The target is UPF0358 protein LMOf2365_1087 from Listeria monocytogenes serotype 4b.

Target sequence: MANKKIDHREEAVELLKQDAKRILQLIKVQMDNLTLPQCPAYEEVLDTQMYGLSREINFATRLGLIEPEEGKKLMSTLEKELSTLHELSMSKK

Starting nanobody, numbered sequentially rather than by an antibody scheme: QLQLVESGGGLVQAGGSMRLSCAASRNVSDDTMGWHRQAPGKQRELVAKIFIELTVYADSVKGRFTISRDNTKNTVYLQMNSLKVEDTAVYYCAAEENSGSDAYWGQGTQVTVSS

The two are predicted to dock like this:
Amino acid sequence: MANKKIDHREEAVELLKQDAKRILQLIKVQMDNLTLPQCPAYEEVLDTQMYGLSREINFATRLGLIEPEEGKKLMSTLEKELSTLHELSMSKK
Amino acid sequence: QLQLVESGGGLVQAGGSMRLSCAASRNVSDDTMGWHRQAPGKQRELVAKIFIELTVYADSVKGRFTISRDNTKNTVYLQMNSLKVEDTAVYYCAAEENSGSDAYWGQGTQVTVSS
């Protein structure tokens, strides 16, 4: 039996999707709770998750598993959502 | 609540092309959207899915089908080229629910490829 080439792109995309969805969930929880006291650590968690995702994207891109533009769009989409959260948070003041 | 409505199916000759559309009732730009198909007597199978701009395709359609989205219209597309008789199926639009394994499904659209 020939050893079939495993499609690591599909695995990489799924892993990146899981991590990106975790970040989106954290952002949406904060957006849904703007009238409540903000958790002091949420910004640290979001910053850490965003940095981690950027390193995962860089790794996948260097392996040729995703295209550079795919990674750029993933990050810019999340950065846009985070910016929206910051704007909403400031407008409540 | 999310409603999905497919359109664009029909009869096409082998080697031809067809584009399916899936209109969503709300913004789905952050959701994982996909196309599945079910041929008579077979289980429903993934054809393609897209999350933001990350795409995944079934091996049987790679290089022939392209999933895309237009977030200003809340619409997801499946461009099907070089169609084969074995692509004949009901095609369903799907959205993955953030909180679980449940998905939202459209009604399906029939694609029939004749030789």

All structures and effects on binding described here are inferred by computation, and none has been measured.

## Trial 1: Positions 33, 52 and 98

The nanobody receives three substitutions: methionine 33 to isoleucine, isoleucine 52 to proline and asparagine 98 to aspartate. Predicted affinity is far lower than for the starting design.

Before the change, Ile52 in the binder's CDR2 loop rests against the target's Lys73, Leu74 and Thr77, while binder Met33 has no steady partner and Asn98 only grazes the target. The variant cannot be placed reliably on the target, so its contacts are unknown. Proline restricts the backbone and may distort CDR2, although the three effects cannot be separated. The starting design is kept.

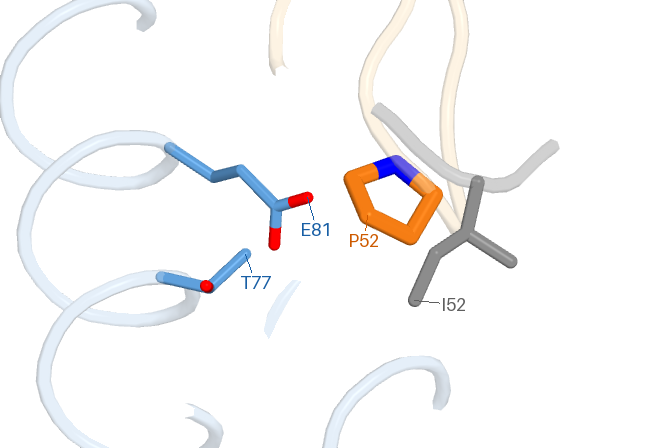
Isoleucine 52 to proline near target Thr77 and Glu81, with the old binder laid onto the new pose, the old side chain in gray, the new one in orange and target residues in blue. Only one of the repeated predictions is pictured each time, with dashes for its possible hydrogen bonds; the discussion ignores those that don't recur across predictions.

## Trial 2: Position 32

Changing threonine 32 to glutamine, in CDR1, increases predicted affinity.

Thr32 lies against the target's Lys17 and hydrogen-bonds to its Lys21. Gln32 keeps the contact with Lys17 and directs its hydrogen bond there instead. Its longer side chain may bring a polar group to a lysine with better geometry. Because the substitution is made alone, the gain can be assigned to it, and the variant becomes the best design so far.

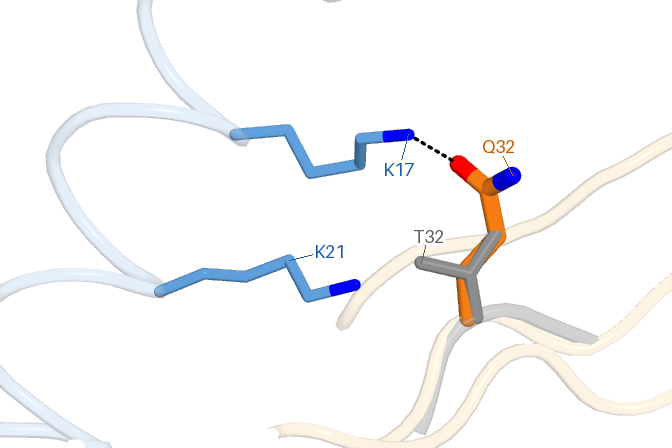
Threonine 32 to glutamine, with target Lys17 and Lys21.

## Trial 3: Positions 53 and 98

This trial combines glutamate 53 to glycine with asparagine 98 to aspartate. The predicted effect is slightly positive.

Binder Glu53 leans on the target's Lys73, whereas Gly53 only brushes that residue and the target's Glu70. In CDR3, Asn98 lightly touches target Lys21 and Gln25, and Asp98 has no steady contact in this model. No new contact explains the gain, though removing a negative charge near Glu70 or freeing the loop backbone could help. Both substitutions are carried forward.

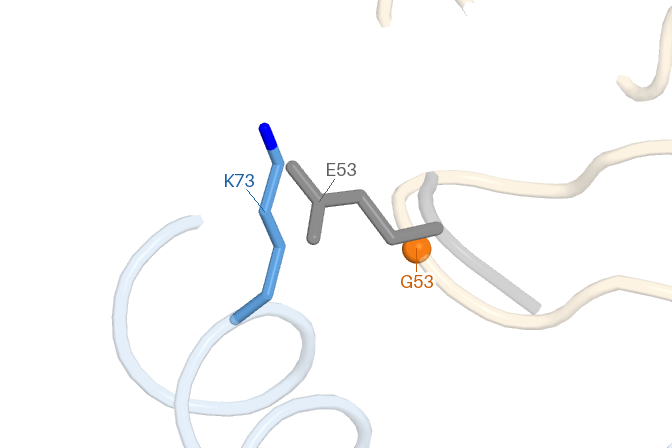
Glutamate 53 to glycine, with target Lys73.

## Trial 4: Positions 30 and 32

Aspartate 30 to asparagine is paired with glutamine 32 to threonine. Predicted affinity is about the same as for the best design so far.

Binder Asp30 touches the target's Leu24 but holds a negative charge close to its Glu81. Neutral Asn30 keeps the leucine contact and hydrogen-bonds to Glu81. At position 32, both side chains lie against target Lys17. Relief of repulsion may be offset by giving up the glutamine favored in trial 2, but neither effect is isolated here. The pair is not adopted.

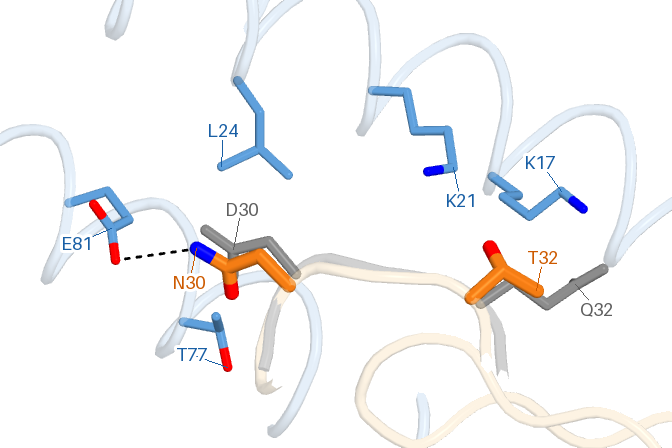
Aspartate 30 to asparagine and glutamine 32 to threonine, with target Lys17, Lys21, Leu24, Thr77 and Glu81.

## Trial 5: Positions 30, 52 and 54

The substitutions are aspartate 30 to leucine, isoleucine 52 to serine and leucine 54 to isoleucine. Predicted affinity decreases sharply.

Leu30 sits against target Leu24 and Glu81, and Ile54 retains the contacts with target Val13 and Glu70. Ser52 still touches target Leu74, but replaces the rest of the isoleucine's packing with hydrogen bonds to Thr77 and the backbone of Lys73. Binder Val56 also loses contact with target Glu10 and Val13. Hydrogen bonds must compete with water, so they may be poor compensation for lost nonpolar contact along CDR2. All three substitutions are discarded.

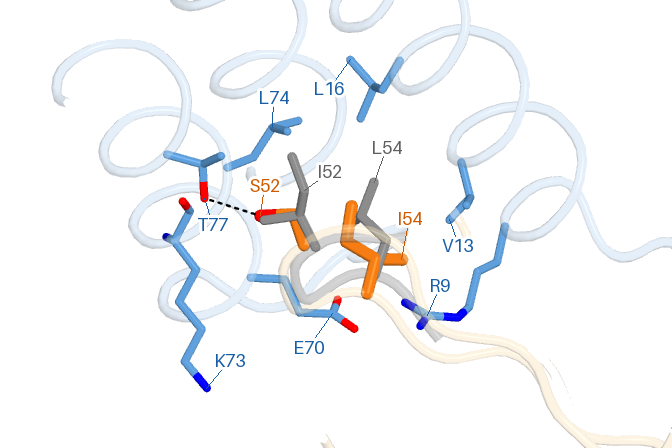
Isoleucine 52 to serine and leucine 54 to isoleucine, with target residues including Val13, Glu70, Lys73, Leu74 and Thr77.

## Trial 6: Positions 29, 30 and 32

CDR1 takes serine 29 to arginine, aspartate 30 to phenylalanine and glutamine 32 to threonine. Predicted affinity is slightly higher.

Where Ser29 has no steady partner, Arg29 forms a salt bridge with the target's Glu81. Phe30 removes the negative charge beside that glutamate and spreads its ring across target Leu24, Thr77 and Glu81. Thr32 hydrogen-bonds to target Lys17, against which the glutamine rests. Better charge matching and broader packing are both plausible contributors. This variant becomes the best design so far, with position 32 back to its starting residue.

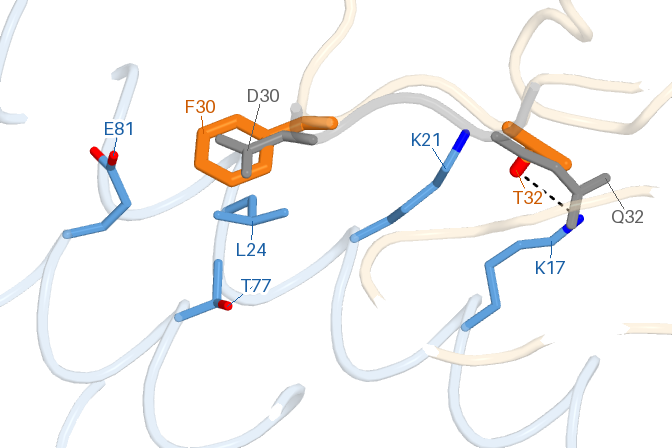
Aspartate 30 to phenylalanine and glutamine 32 to threonine, with target Lys17, Lys21, Leu24, Thr77 and Glu81.

## Trial 7: Positions 30, 31 and 97

Together, phenylalanine 30 to isoleucine, aspartate 31 to serine and glutamate 97 to aspartate leave predicted affinity essentially unchanged.

Ile30 reaches only Leu24 of the target patch covered by the ring. Binder position 31 has no steady contact either way, and Asp97 just grazes target Lys21. Binder Asp98, which forms a salt bridge with Lys21 in the best design so far, makes a backbone hydrogen bond to it instead. Gains elsewhere, including binder Phe51 reaching Leu24, may balance the losses. Nothing is carried forward.

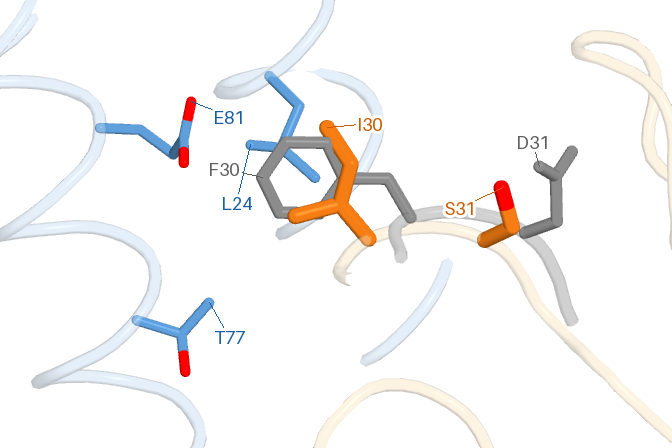
Phenylalanine 30 to isoleucine and aspartate 31 to serine, with target Leu24, Thr77 and Glu81.

## Trial 8: Positions 30, 31 and 97 again

Here phenylalanine 30 to leucine accompanies aspartate 31 to serine and glutamate 97 to aspartate. The predicted effect is about neutral.

Leu30 touches target Leu24 and Glu81 but not Thr77. Binder Ser31 and Asp97 remain peripheral, and Asp98 again loses its salt bridge. With trial 7, this suggests that an aliphatic side chain can stand in for the aromatic ring at position 30. The best design so far is retained.

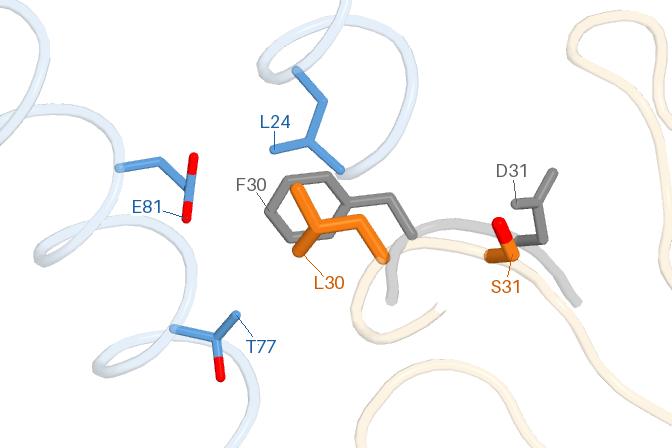
Phenylalanine 30 to leucine and aspartate 31 to serine, with target Leu24, Thr77 and Glu81.

## Trial 9: Positions 30 and 52

Phenylalanine 30 to glutamate is tried with isoleucine 52 to tryptophan. The predicted effect is strongly negative.

Glu30 keeps the contact with target Leu24 and gains a salt bridge to Lys28 and a backbone hydrogen bond to Lys21, but leaves Thr77 and Glu81. Trp52 gives up target Lys73, retains Leu74 and Thr77, and extends to Leu24 and Leu78. Meanwhile, binder Phe51 loses target Ala20, and binder Leu54 loses target Glu70. The bulky indole may push its neighbors out of place, and the acid may suit position 30 poorly. New contacts need not mean a better fit, and the pair is rejected.

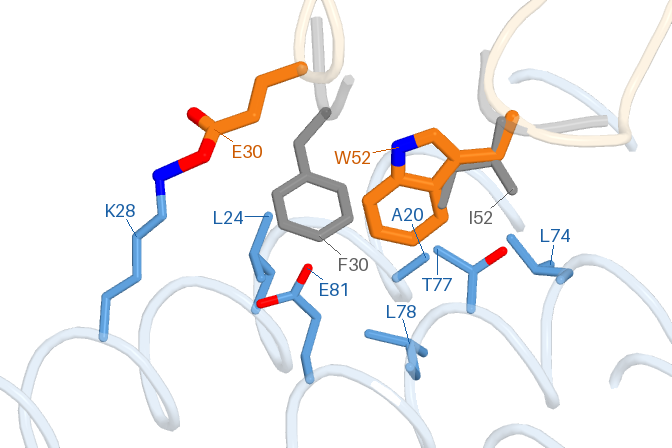
Isoleucine 52 to tryptophan and phenylalanine 30 to glutamate, with target residues including Leu24, Lys28, Leu74, Thr77 and Leu78.

## Trial 10: Positions 29, 97 and 101

With arginine 29 to alanine, glutamate 97 to threonine and serine 101 to threonine, predicted affinity hardly moves.

Ala29 loses the salt bridge to target Glu81, Thr97 only skims target Lys21, and position 101 has no steady contact before or after. Salt bridges exposed to water often contribute little, which may apply to Arg29, although a bridge gained between binder Lys49 and target Glu14 could mask a loss. The substitutions are not kept.

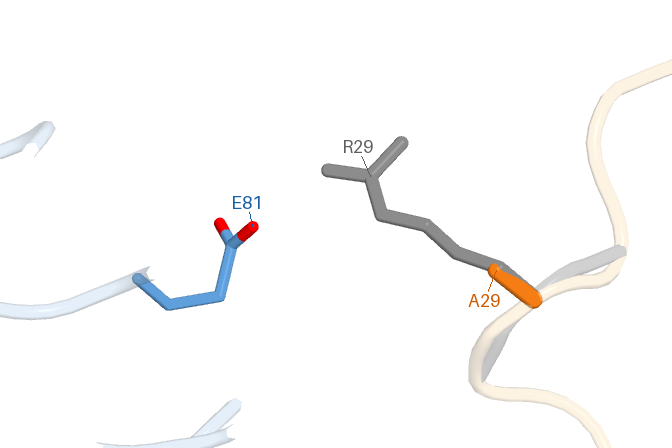
Arginine 29 to alanine, with target Glu81.

## Trial 11: Positions 51, 55 and 98

The substitutions are phenylalanine 51 to tyrosine, threonine 55 to lysine and aspartate 98 to glutamine. Predicted affinity stays roughly level.

Tyr51 occupies the same target surface as phenylalanine, formed by Lys17, Ala20 and Lys21. Lys55 preserves the backbone hydrogen bond to target Arg9, which needs no particular side chain, and adds one to Glu70. Gln98 trades the salt bridge with target Lys21 for hydrogen bonds to Lys21 and Gln25. These exchanges appear to be about even, and the best design so far stands.

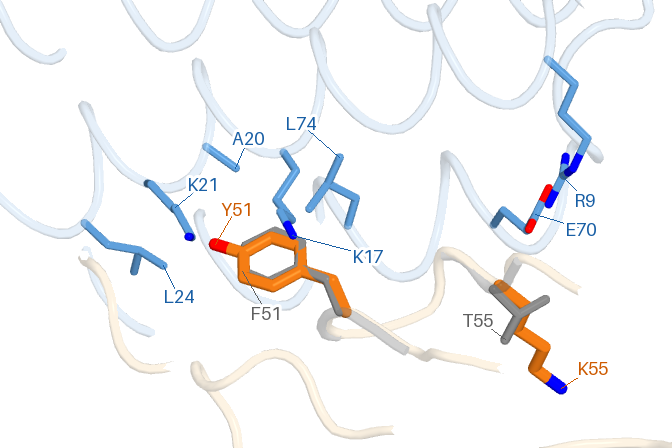
Phenylalanine 51 to tyrosine and threonine 55 to lysine, with target residues including Arg9, Lys17, Ala20, Lys21 and Glu70.

## Trial 12: Positions 30 and 51

Phenylalanine 30 to isoleucine is combined with phenylalanine 51 to tryptophan. Predicted affinity is much lower.

Trp51 keeps the phenylalanine's partners and adds target Leu74, but Ile30 is left with only a faint touch on target Thr77. Binder Val56 loses target Val13, and binder Glu96 loses its salt bridge to target Lys17. Since Ile30 is tolerated in trial 7, the likelier cause is the larger ring, alone or in this combination, shifting the binder on the target. Both substitutions are dropped.

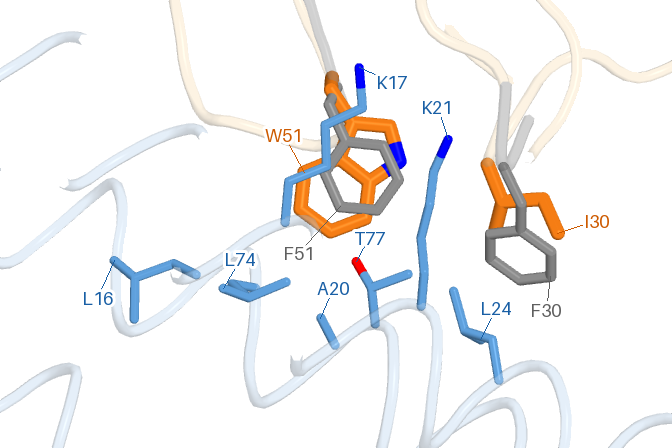
Phenylalanine 51 to tryptophan and phenylalanine 30 to isoleucine, with target residues including Lys17, Ala20, Lys21, Leu74 and Thr77.

## Trial 13: Positions 29 and 57

Arginine 29 to asparagine and tyrosine 57 to lysine produce no appreciable change in predicted affinity.

Asn29 has no steady target contact, and either residue at position 57 only brushes target Glu10. As in trial 10, the bridge to target Glu81 seems dispensable, with the same caveat that binder Lys49 gains one to target Glu14. Neither substitution is adopted.

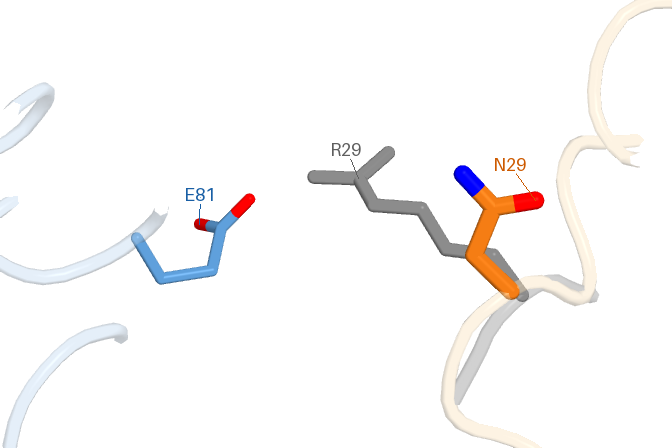
Arginine 29 to asparagine, with target Glu81.

## Trial 14: Positions 30 and 53

Phenylalanine 30 to aspartate and glycine 53 to glutamate restore two starting residues. Predicted affinity decreases greatly.

Asp30 still touches target Leu24, but gives up the ring's wider packing and again places a negative charge near Glu81. Glu53 settles against target Lys73, while binder Ile52 loses its contact with that lysine. Repulsion at one site and competition for Lys73 at the other could both contribute. The result agrees in direction with trials 3 and 6, and Phe30 and Gly53 stay.

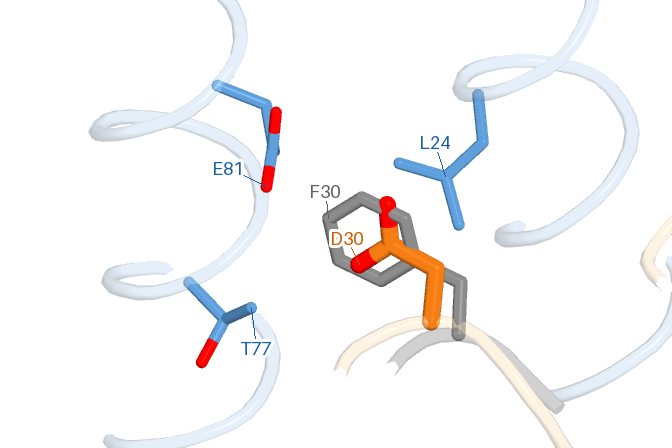
Phenylalanine 30 to aspartate, with target Leu24, Thr77 and Glu81.

## Trial 15: Positions 51 and 54

This trial joins phenylalanine 51 to tyrosine with leucine 54 to isoleucine. The predicted effect is negative.

Both residues keep their target partners, so their own contacts do not explain the decline. Elsewhere, binder Val56 loses target Glu10, and binder Asp98 exchanges its salt bridge with target Lys21 for a backbone hydrogen bond. Tyr51 is tolerated in trial 11, whereas Ile54 also accompanies lost Val56 contact in trial 5. Isoleucine branches closer to the backbone than leucine and may disturb this stretch, but it is never tested alone. The pair is discarded.

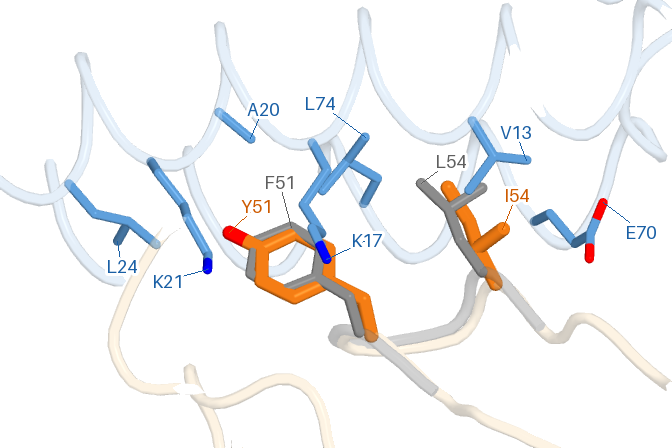
Phenylalanine 51 to tyrosine and leucine 54 to isoleucine, with target residues including Val13, Lys17, Ala20, Lys21 and Glu70.

## Trial 16: Position 57

After the single substitution of tyrosine 57 to serine, predicted affinity is about the same.

Tyr57 makes only glancing contact with target Glu10, and Ser57 has no steady partner. The ring therefore seems to add little to the interface. The best design so far remains in place.

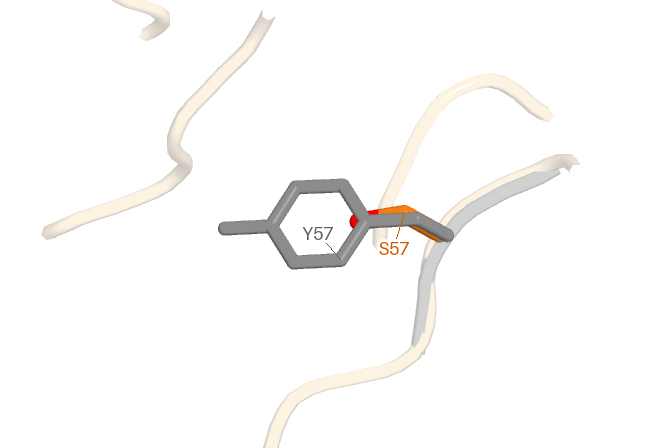
Tyrosine 57 to serine, with no target residue close enough to be drawn.

## What the predictions favor

The best design overall comes from trial 6. Its modelled interface is confident, and its predicted affinity is far higher than that of the starting design. It carries serine 29 to arginine, aspartate 30 to phenylalanine, glutamate 53 to glycine and asparagine 98 to aspartate.

Final nanobody: QLQLVESGGGLVQAGGSMRLSCAASRNVRFDTMGWHRQAPGKQRELVAKIFIGLTVYADSVKGRFTISRDNTKNTVYLQMNSLKVEDTAVYYCAAEEDSGSDAYWGQGTQVTVSS

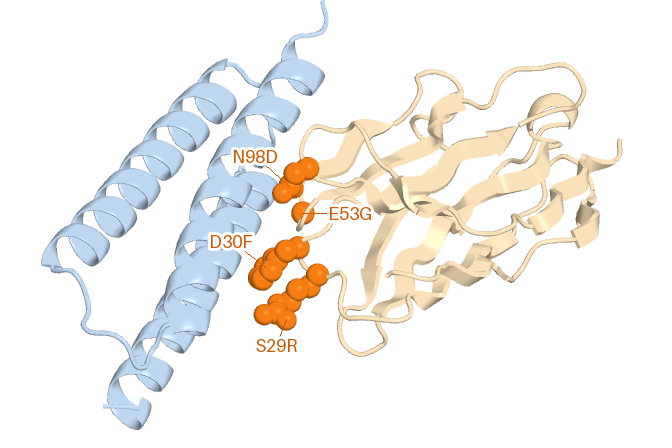
The whole final complex, with the target in pale blue, the binder in pale orange and side chains that differ from the start as orange spheres.

The predictions favor a closely fitted nonpolar CDR2 against the target's helices. Binder Phe51 covers target Lys17, Ala20 and Lys21; Ile52 meets Lys73, Leu74 and Thr77; and Leu54 and Val56 share Val13. In CDR1, they favor a hydrophobic residue at position 30 against target Leu24, with phenylalanine, leucine and isoleucine all tolerated in suitable combinations.

Polar contacts surround this core. Binder Thr32 and Glu96 engage target Lys17, Asp98 pairs with target Lys21, and the backbone of residue 55 bonds to target Arg9. Glutamine at 32 is favorable in the starting design, while binder positions 29, 31, 57, 97 and 101 appear permissive.

The warnings rest on combined substitutions and are therefore tentative. The predictions argue against proline, serine or tryptophan at binder position 52, tryptophan at 51, isoleucine at 54, and acidic side chains at 30 and 53, which lie near the target's Glu81 and Glu70.